Substitutions in a minibinder against an Anaerolineaceae HTH arsR-type domain-containing protein

Target sequence: MPENDLKPVFDVNDLQTMKVLVSRLRLKVLRVLIDQPSTIREVARELNIPPNRLYYHFSLLEQCGAIRVVETRLIAGILENRYRAVARKYQVKPDLLEEELGENTPVAKQSSLPSVEQEKSL

Starting binder sequence: NEEDDEALAGLSKDDRELFFVMYELIKGLYERTGNKSKAIRLFRLLVKEKFGDREDLVEEFRRRVLGEQ

Structure prediction before any mutation:
Amino acid sequence: MPENDLKPVFDVNDLQTMKVLVSRLRLKVLRVLIDQPSTIREVARELNIPPNRLYYHFSLLEQCGAIRVVETRLIAGILENRYRAVARKYQVKPDLLEEELGENTPVAKQSSLPSVEQEKSL
Amino acid sequence: NEEDDEALAGLSKDDRELFFVMYELIKGLYERTGNKSKAIRLFRLLVKEKFGDREDLVEEFRRRVLGEQ
Repeated sequence: MPENDLKPVFDVNDLQTMKVLVSRLRLKVLRVLIDQPSTIREVARELNIPPNRLYYHFSLLEQCGAIRVVETRLIAGILENRYRAVARKYQVKPDLLEEELGENTPVAKQSSLPSVEQEKSL
Repeated sequence: NEEDDEALAGLSKDDRELFFVMYELIKGLYERTGNKSKAIRLFRLLVKEKFGDREDLVEEFRRRVLGEQ
């Protein structure tokens, strides 16, 4: 998958996905995978930790859809996946927790705020 | 503002970094929706998940994003 084909934004649309993404280690993994496709071993080397510590974290990220396999190779009888982030930015969807109108406040306020903040990486 | 310093000053550098990741994520939601109660509720859920019962961190978020004292 070409590196510049990442979606601009991944909308976090459920609480479990939000909890998966708010982890210091998983965010470091995700940041590496935003920069380039990588295997678990390559990310482990980048982060200077044993690969054993990453398999579960990759499974959580893949299960919630934050990363995906982009290549699988059989090398010396061992199947090895290369992963990539699905988007450049991860943000919470406005209707998280309540589908449409879960607020008990009858006030409907529209806010048109242009953002000039620095890029937030997850 | 002394209360702000105490809440965040008690966190390790790594934990403070995680707080601000959570902060920016939920602040962005608030900016897009204007929904104060949802922002506070979601931030509290994240605090409970990552730090346990730390209502002082929820108050720090409220003060910084909503301007409440």

The target site was a hydrophobic surface built around Leu15, Met18, Val22, Val92, Pro94 and Leu97, bordered by the positively charged Lys19 and Arg24. The 69-residue binder met it with two helices. Every structure and every effect described here came from computational prediction rather than measurement. Each step was made on the working design, the best one up to that point, and compared with it.

1. Binder arginine 32 was changed to glutamine and lysine 50 to asparagine. Arg32 had hydrogen-bonded to target Gln91 and the Val92 backbone, while Lys50 had bonded to the backbone of target Lys19 and Val22, close to Arg26. Predicted binding went up sharply, and this became the working design. Gln32 only grazed target Pro94, and Asn50 hydrogen-bonded to target Arg24 and the Val22 backbone. The pose shifted, pairing binder Asp14 and Asp15 with target Lys28 and Arg24, respectively. Removing a positive charge near target Arg26 may have relieved repulsion, though neither substitution was tested alone.

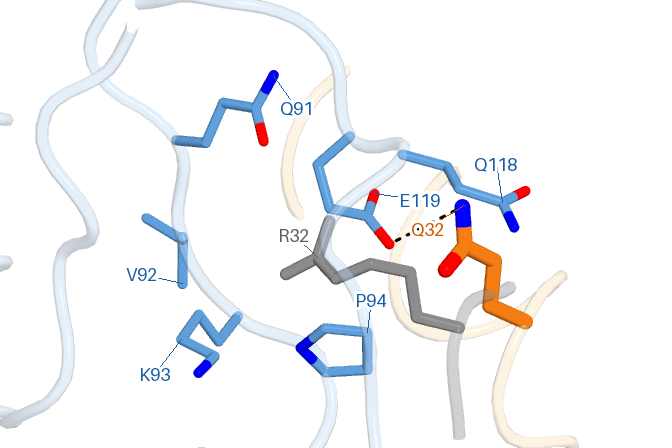
Arginine 32 (gray) to glutamine (orange), with target residues including Gln91, Val92 and Pro94 in blue. Dashes in these pictures mark polar contacts in a single prediction; some don't hold up in repeat predictions, and the text doesn't count them.

2. Binder glutamate 17 was changed to valine and leucine 25 to methionine. Glu17 had formed a salt bridge with target Arg31, and Leu25 had rested on target Val92. The modelled complex seemed more loosely bound, and the pair was dropped. Val17 had no lasting contact, whereas Met25 reached target Met18 and Val22 as well as Val92. The lost salt bridge may have outweighed the extra packing.

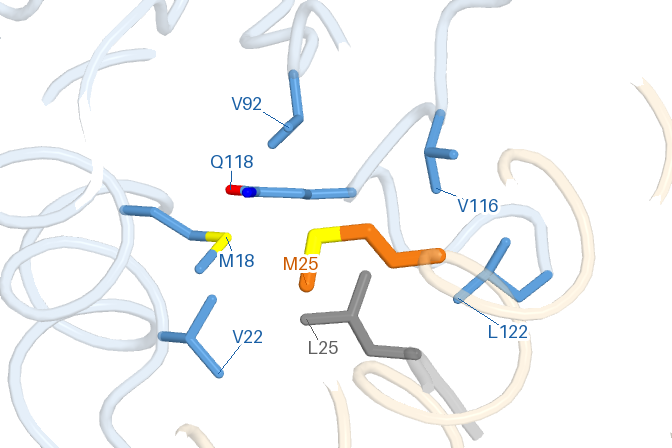
Leucine 25 to methionine, with target Met18, Val22 and Val92.

3. Binder aspartate 14 was changed to isoleucine and leucine 29 to arginine. Asp14 had paired with target Lys28, and Leu29 had lain against target Val92 and Leu97. The substitutions pushed predicted binding far downward and were discarded. The binder could not be placed reliably, so its new contacts were unknown. Losing a salt bridge and putting a charge on a hydrophobic patch were both plausible causes.

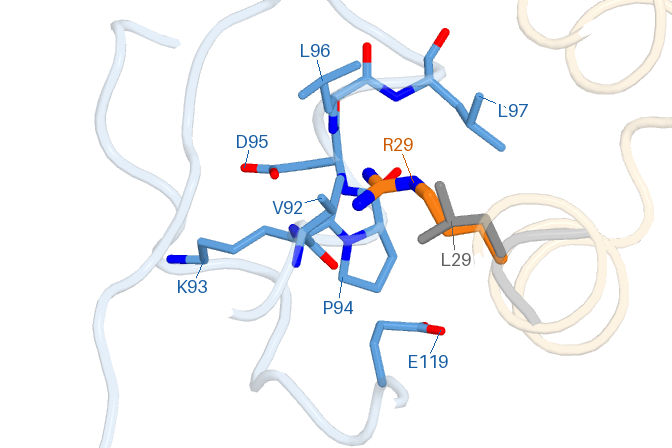
Leucine 29 to arginine, laid onto the earlier pose, with target Val92, Pro94 and Leu97.

4. Binder leucine 18 was changed to phenylalanine and threonine 33 to serine. Leu18 had touched target Val22 and Arg24, and Thr33 had touched target Pro94 and Leu97. Computed binding to the target was lower, so the working design stood. Phe18 added target Ser23 and Leu27, but Ser33 kept only Leu97. Although other contacts formed, binder Asp14 lost its salt bridge and binder Met22 left target Val22. The ring may have disturbed its neighbours, or the threonine methyl may have been missed.

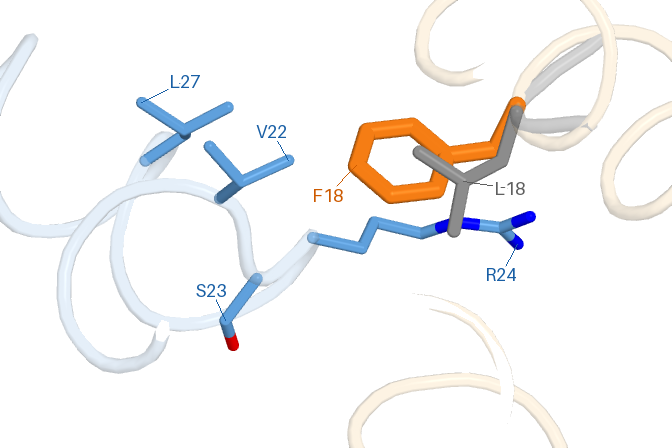
Leucine 18 to phenylalanine, the old binder laid onto the new pose, with target Val22, Ser23, Arg24 and Leu27.

5. Binder leucine 25 was changed to lysine and glycine 28 to leucine. Leu25 had contacted target Val92, while Gly28 had no regular partner. The binder was expected to bind about as tightly, and the variant was not adopted. In a shifted pose, Lys25 still lay on target Val92 and Leu28 remained unengaged. The hydrocarbon stretch of lysine probably stood in for leucine.

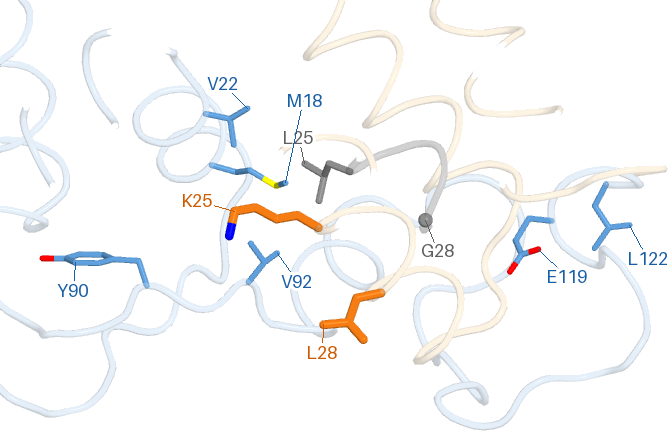
Leucine 25 to lysine and glycine 28 to leucine, with target Met18, Val22, Tyr90 and Val92.

6. Binder arginine 41 was changed to leucine and leucine 46 to phenylalanine. Arg41 had brushed target Leu101 and Glu103, and Leu46 had sat on target Met18 and Val22. The predicted interface was much less stable, and neither substitution was kept. Leu41 found no steady partner, while Phe46 spread onto target Leu15 and Lys19 too. Binder Thr33 lost target Leu97, and binder Leu45 lost target Lys19. The ring may have been too bulky, or the positive charge near target Glu103 may have mattered.

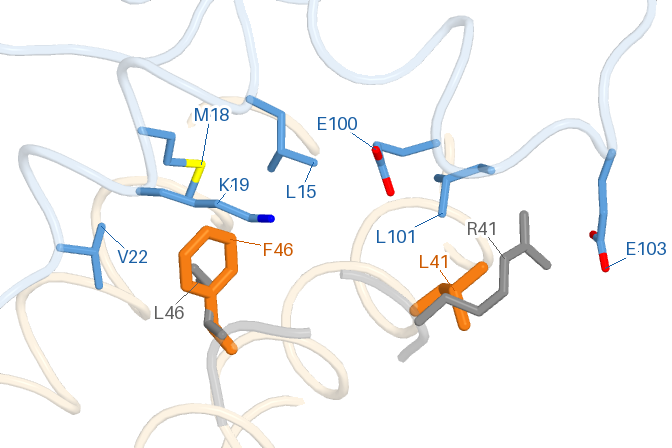
Leucine 46 to phenylalanine and arginine 41 to leucine, with target Met18, Val22, Leu101 and Glu103.

7. Binder glutamine 32 was changed to phenylalanine and lysine 38 to leucine. Gln32 had skimmed target Pro94, whereas Lys38 had lain along target Leu97 and Leu101 and paired with Glu103. Predicted binding went down steeply, and the pair was set aside. No dependable pose emerged. Leucine could not supply lysine's combination of reach and charge, a possible explanation, although Phe32 may have contributed.

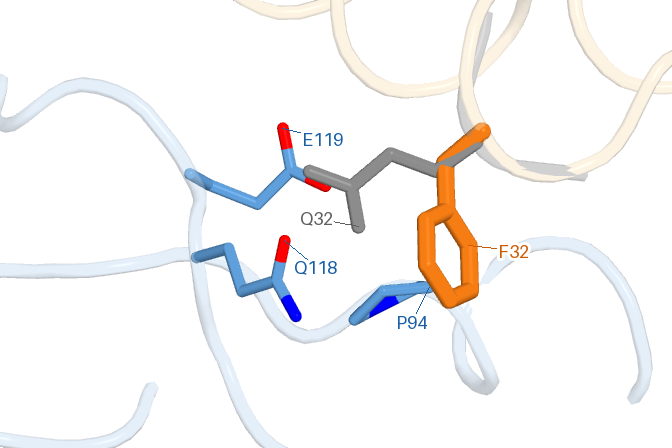
Glutamine 32 to phenylalanine, laid onto the earlier pose, with target Pro94, Gln118 and Glu119.

8. Binder glutamate 24 was changed to histidine and phenylalanine 51 to methionine. Glu24 had no consistent contact, and Phe51 had only just reached target Arg24. The modelled complex seemed about as tightly bound, and the working design was retained. Neither new residue engaged the target, though the pose moved and binder Lys38 gained a salt bridge to target Glu98 while leaving Leu101. Both substituted positions appeared peripheral.

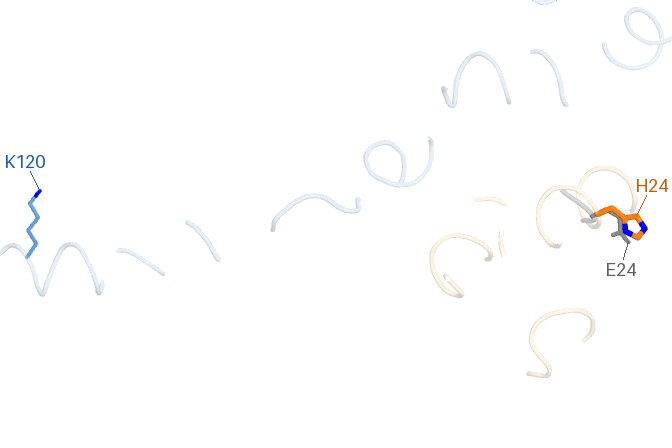
Glutamate 24 to histidine, with target Lys120.

9. Binder leucine 25 was changed to valine and leucine 29 to glutamate. Both leucines had touched target Val92, and Leu29 had also met target Leu97. This pushed computed binding far downward, and both substitutions were dropped. The binder's placement was uncertain. With step 3, the result suggested that position 29 tolerated neither charge, although a second substitution was present each time.

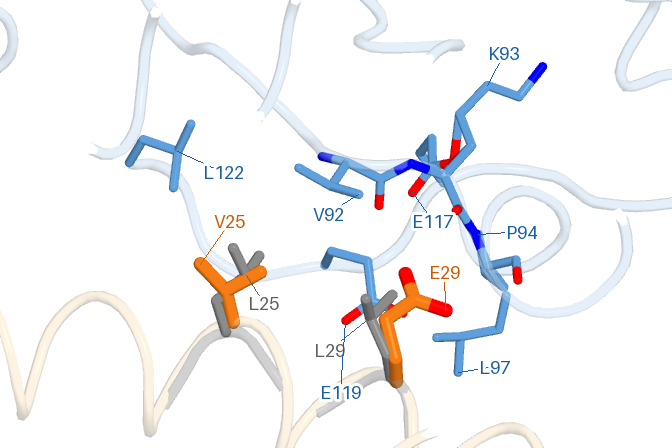
Leucine 29 to glutamate and leucine 25 to valine, laid onto the earlier pose, with target Val92, Pro94 and Leu97.

10. Binder aspartate 15 was changed to serine and asparagine 50 to phenylalanine. Asp15 had formed a salt bridge with target Arg24, and Asn50 had hydrogen-bonded to target Val22 and Arg24. Predicted binding was much lower, and the variant was discarded. There was no trustworthy pose to inspect. Serine lacked the charge and phenylalanine the side-chain amide, so the polar network around target Arg24 probably suffered.

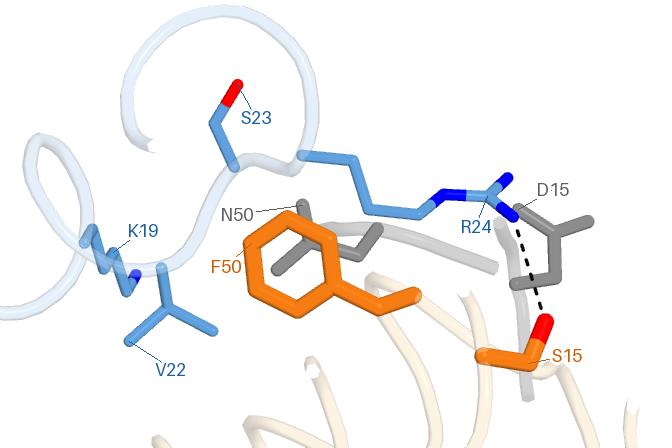
Asparagine 50 to phenylalanine and aspartate 15 to serine, with target Lys19, Val22, Ser23 and Arg24.

11. Binder leucine 45 was changed to arginine and phenylalanine 51 to leucine. Leu45 had leaned on target Leu15 and Lys19, and Phe51 had grazed target Arg24. The binder was expected to bind far less tightly, so the working design stood. The variant could not be positioned with confidence. Since position 51 had accepted methionine, Arg45 was the likelier cause, bringing a positive charge beside the target's hydrophobic Leu15 and like-charged Lys19.

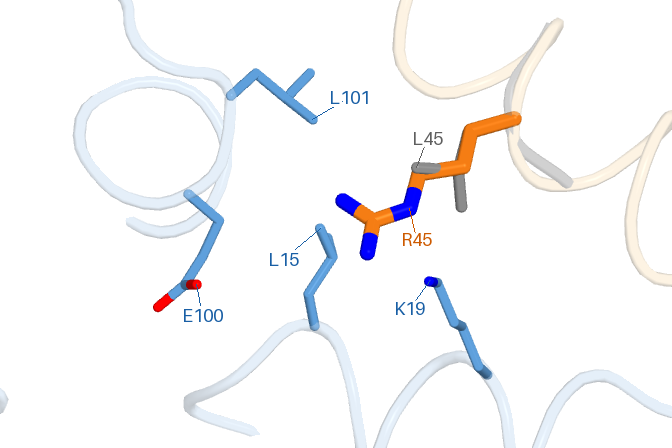
Leucine 45 to arginine, laid onto the earlier pose, with target Leu15 and Lys19.

12. Binder leucine 25 was changed to lysine and leucine 42 to valine. Leu25 had touched target Val92, and Leu42 had spanned target Met18 and Leu97. The modelled interface was plausibly as stable as before, and the pair was not carried forward. In a shifted pose, Lys25 kept target Val92 and bonded to the Tyr90 backbone, while Val42 met target Leu15, Leu96 and Leu97. Binder Glu49 lost its salt bridge with target Lys19, so gains and losses may have cancelled.

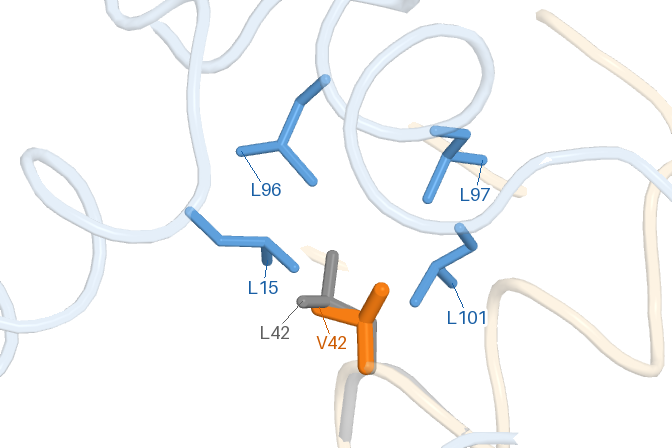
Leucine 42 to valine, the old binder laid onto the new pose, with target Leu15, Leu96 and Leu97.

13. Binder glycine 28 was changed to arginine and asparagine 35 to serine. Gly28 had no steady contact, while Asn35, in the loop between the helices, had hydrogen-bonded to target Glu103. Predicted binding went down, and neither was kept. The pose moved, and neither new side chain held on to the target. The missing loop hydrogen bond was one possible cause, and the added charge another.

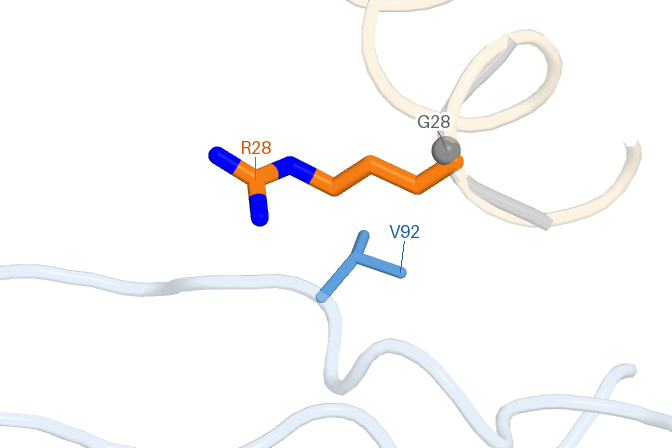
Glycine 28 to arginine, the old binder laid onto the new pose, with target Val92.

14. Binder glycine 28 was changed to asparagine and leucine 46 to valine. Of the old residues, only Leu46 had engaged the target, at Met18 and Val22. The computed complex seemed far more loosely bound, and the variant was dropped. In the altered pose, Asn28 had no partner and Val46 scarcely reached target Met18 and Val22. Valine was probably too short, which together with step 6 suggested a leucine-sized space.

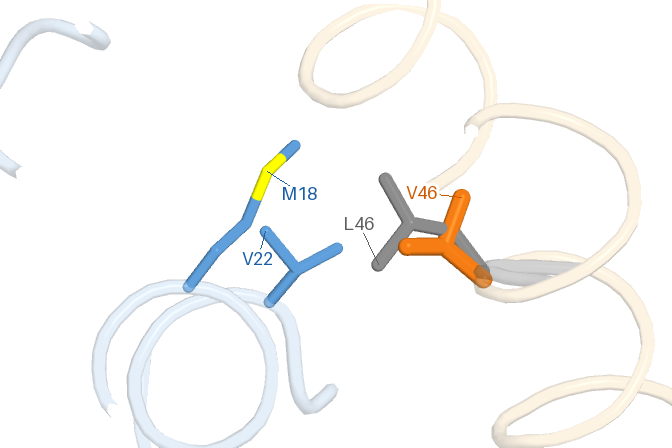
Leucine 46 to valine, the old binder laid onto the new pose, with target Met18 and Val22.

15. Binder glutamate 17 was changed to valine and glutamine 32 to lysine. Glu17 had paired with target Arg31, and Gln32 had brushed target Pro94. The substitutions pushed predicted binding downward and were not kept. Val17 touched target Glu119, and Lys32 met target Pro94, Lys109 and Gln110, but binder Leu29 lost target Leu97. As in step 2, added contacts may not have made up for the salt bridge.

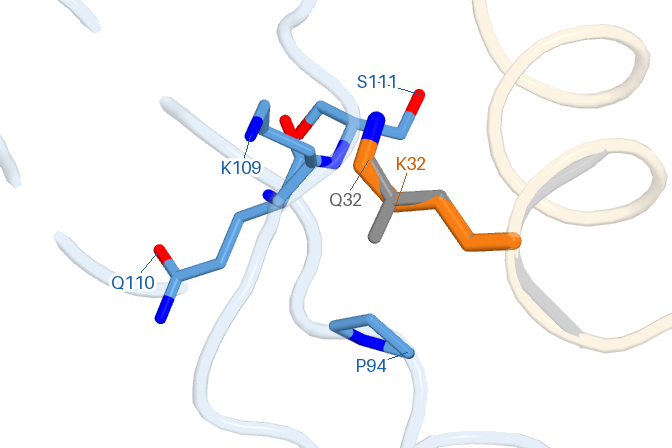
Glutamine 32 to lysine, the old binder laid onto the new pose, with target Pro94, Lys109 and Gln110.

16. Binder alanine 39 was changed to serine and leucine 45 to isoleucine. Ala39 had no regular contact, and Leu45 had rested on target Leu15 and Lys19. Predicted binding was higher, and this became the working design. Ser39 lightly touched target Leu97, while Ile45 kept only Leu15. These contacts did not explain the gain.

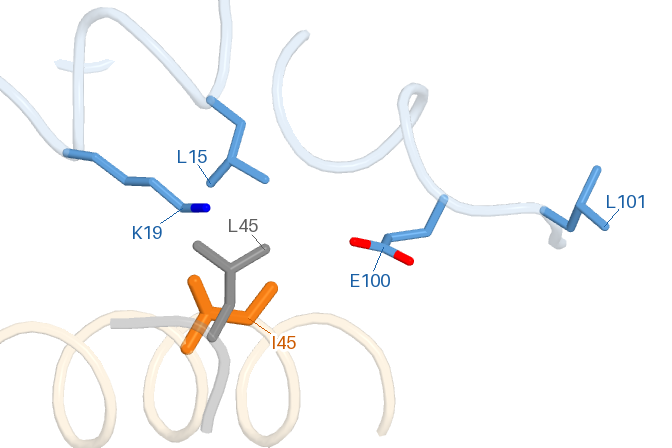
Leucine 45 to isoleucine, with target Leu15, Lys19 and Leu101.

The best design came from step 16 and carried Gln32, Ser39, Ile45 and Asn50. Its interface was modelled with confidence, and it was predicted to bind far better than the starting binder.

Final binder sequence: NEEDDEALAGLSKDDRELFFVMYELIKGLYEQTGNKSKSIRLFRILVKENFGDREDLVEEFRRRVLGEQ

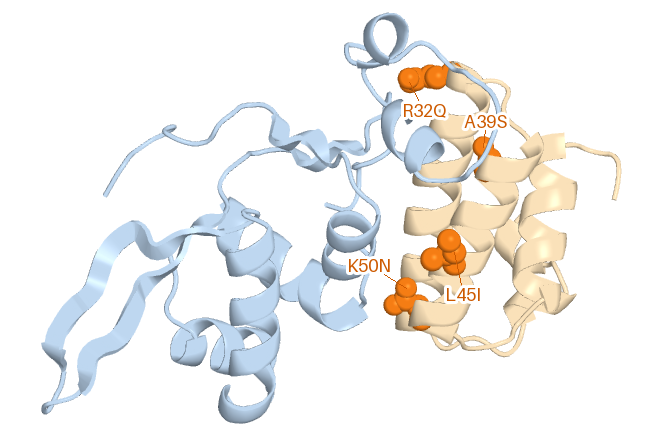
The final complex, with the target pale blue, the binder pale orange and side chains that differ from the start as orange spheres.

Because substitutions came in pairs, preferences at single positions remained inferences. The predictions favored an aliphatic core: binder Leu18, Met22, Leu42, Ile45 and Leu46 over target Leu15, Met18 and Val22, and binder Leu25, Leu29 and Thr33 over target Val92, Pro94 and Leu97. Around it they favored acidic side chains at binder positions 14, 15 and probably 17, facing the target's basic residues, along with a lysine at 38 and a neutral hydrogen-bonding residue at 50. Binder positions 24, 25, 28, 42 and 51 each tolerated some change. The predictions disfavored a charge at 29, arginine at 45, phenylalanine or valine at 46, and giving up salt bridges for extra hydrophobic contact.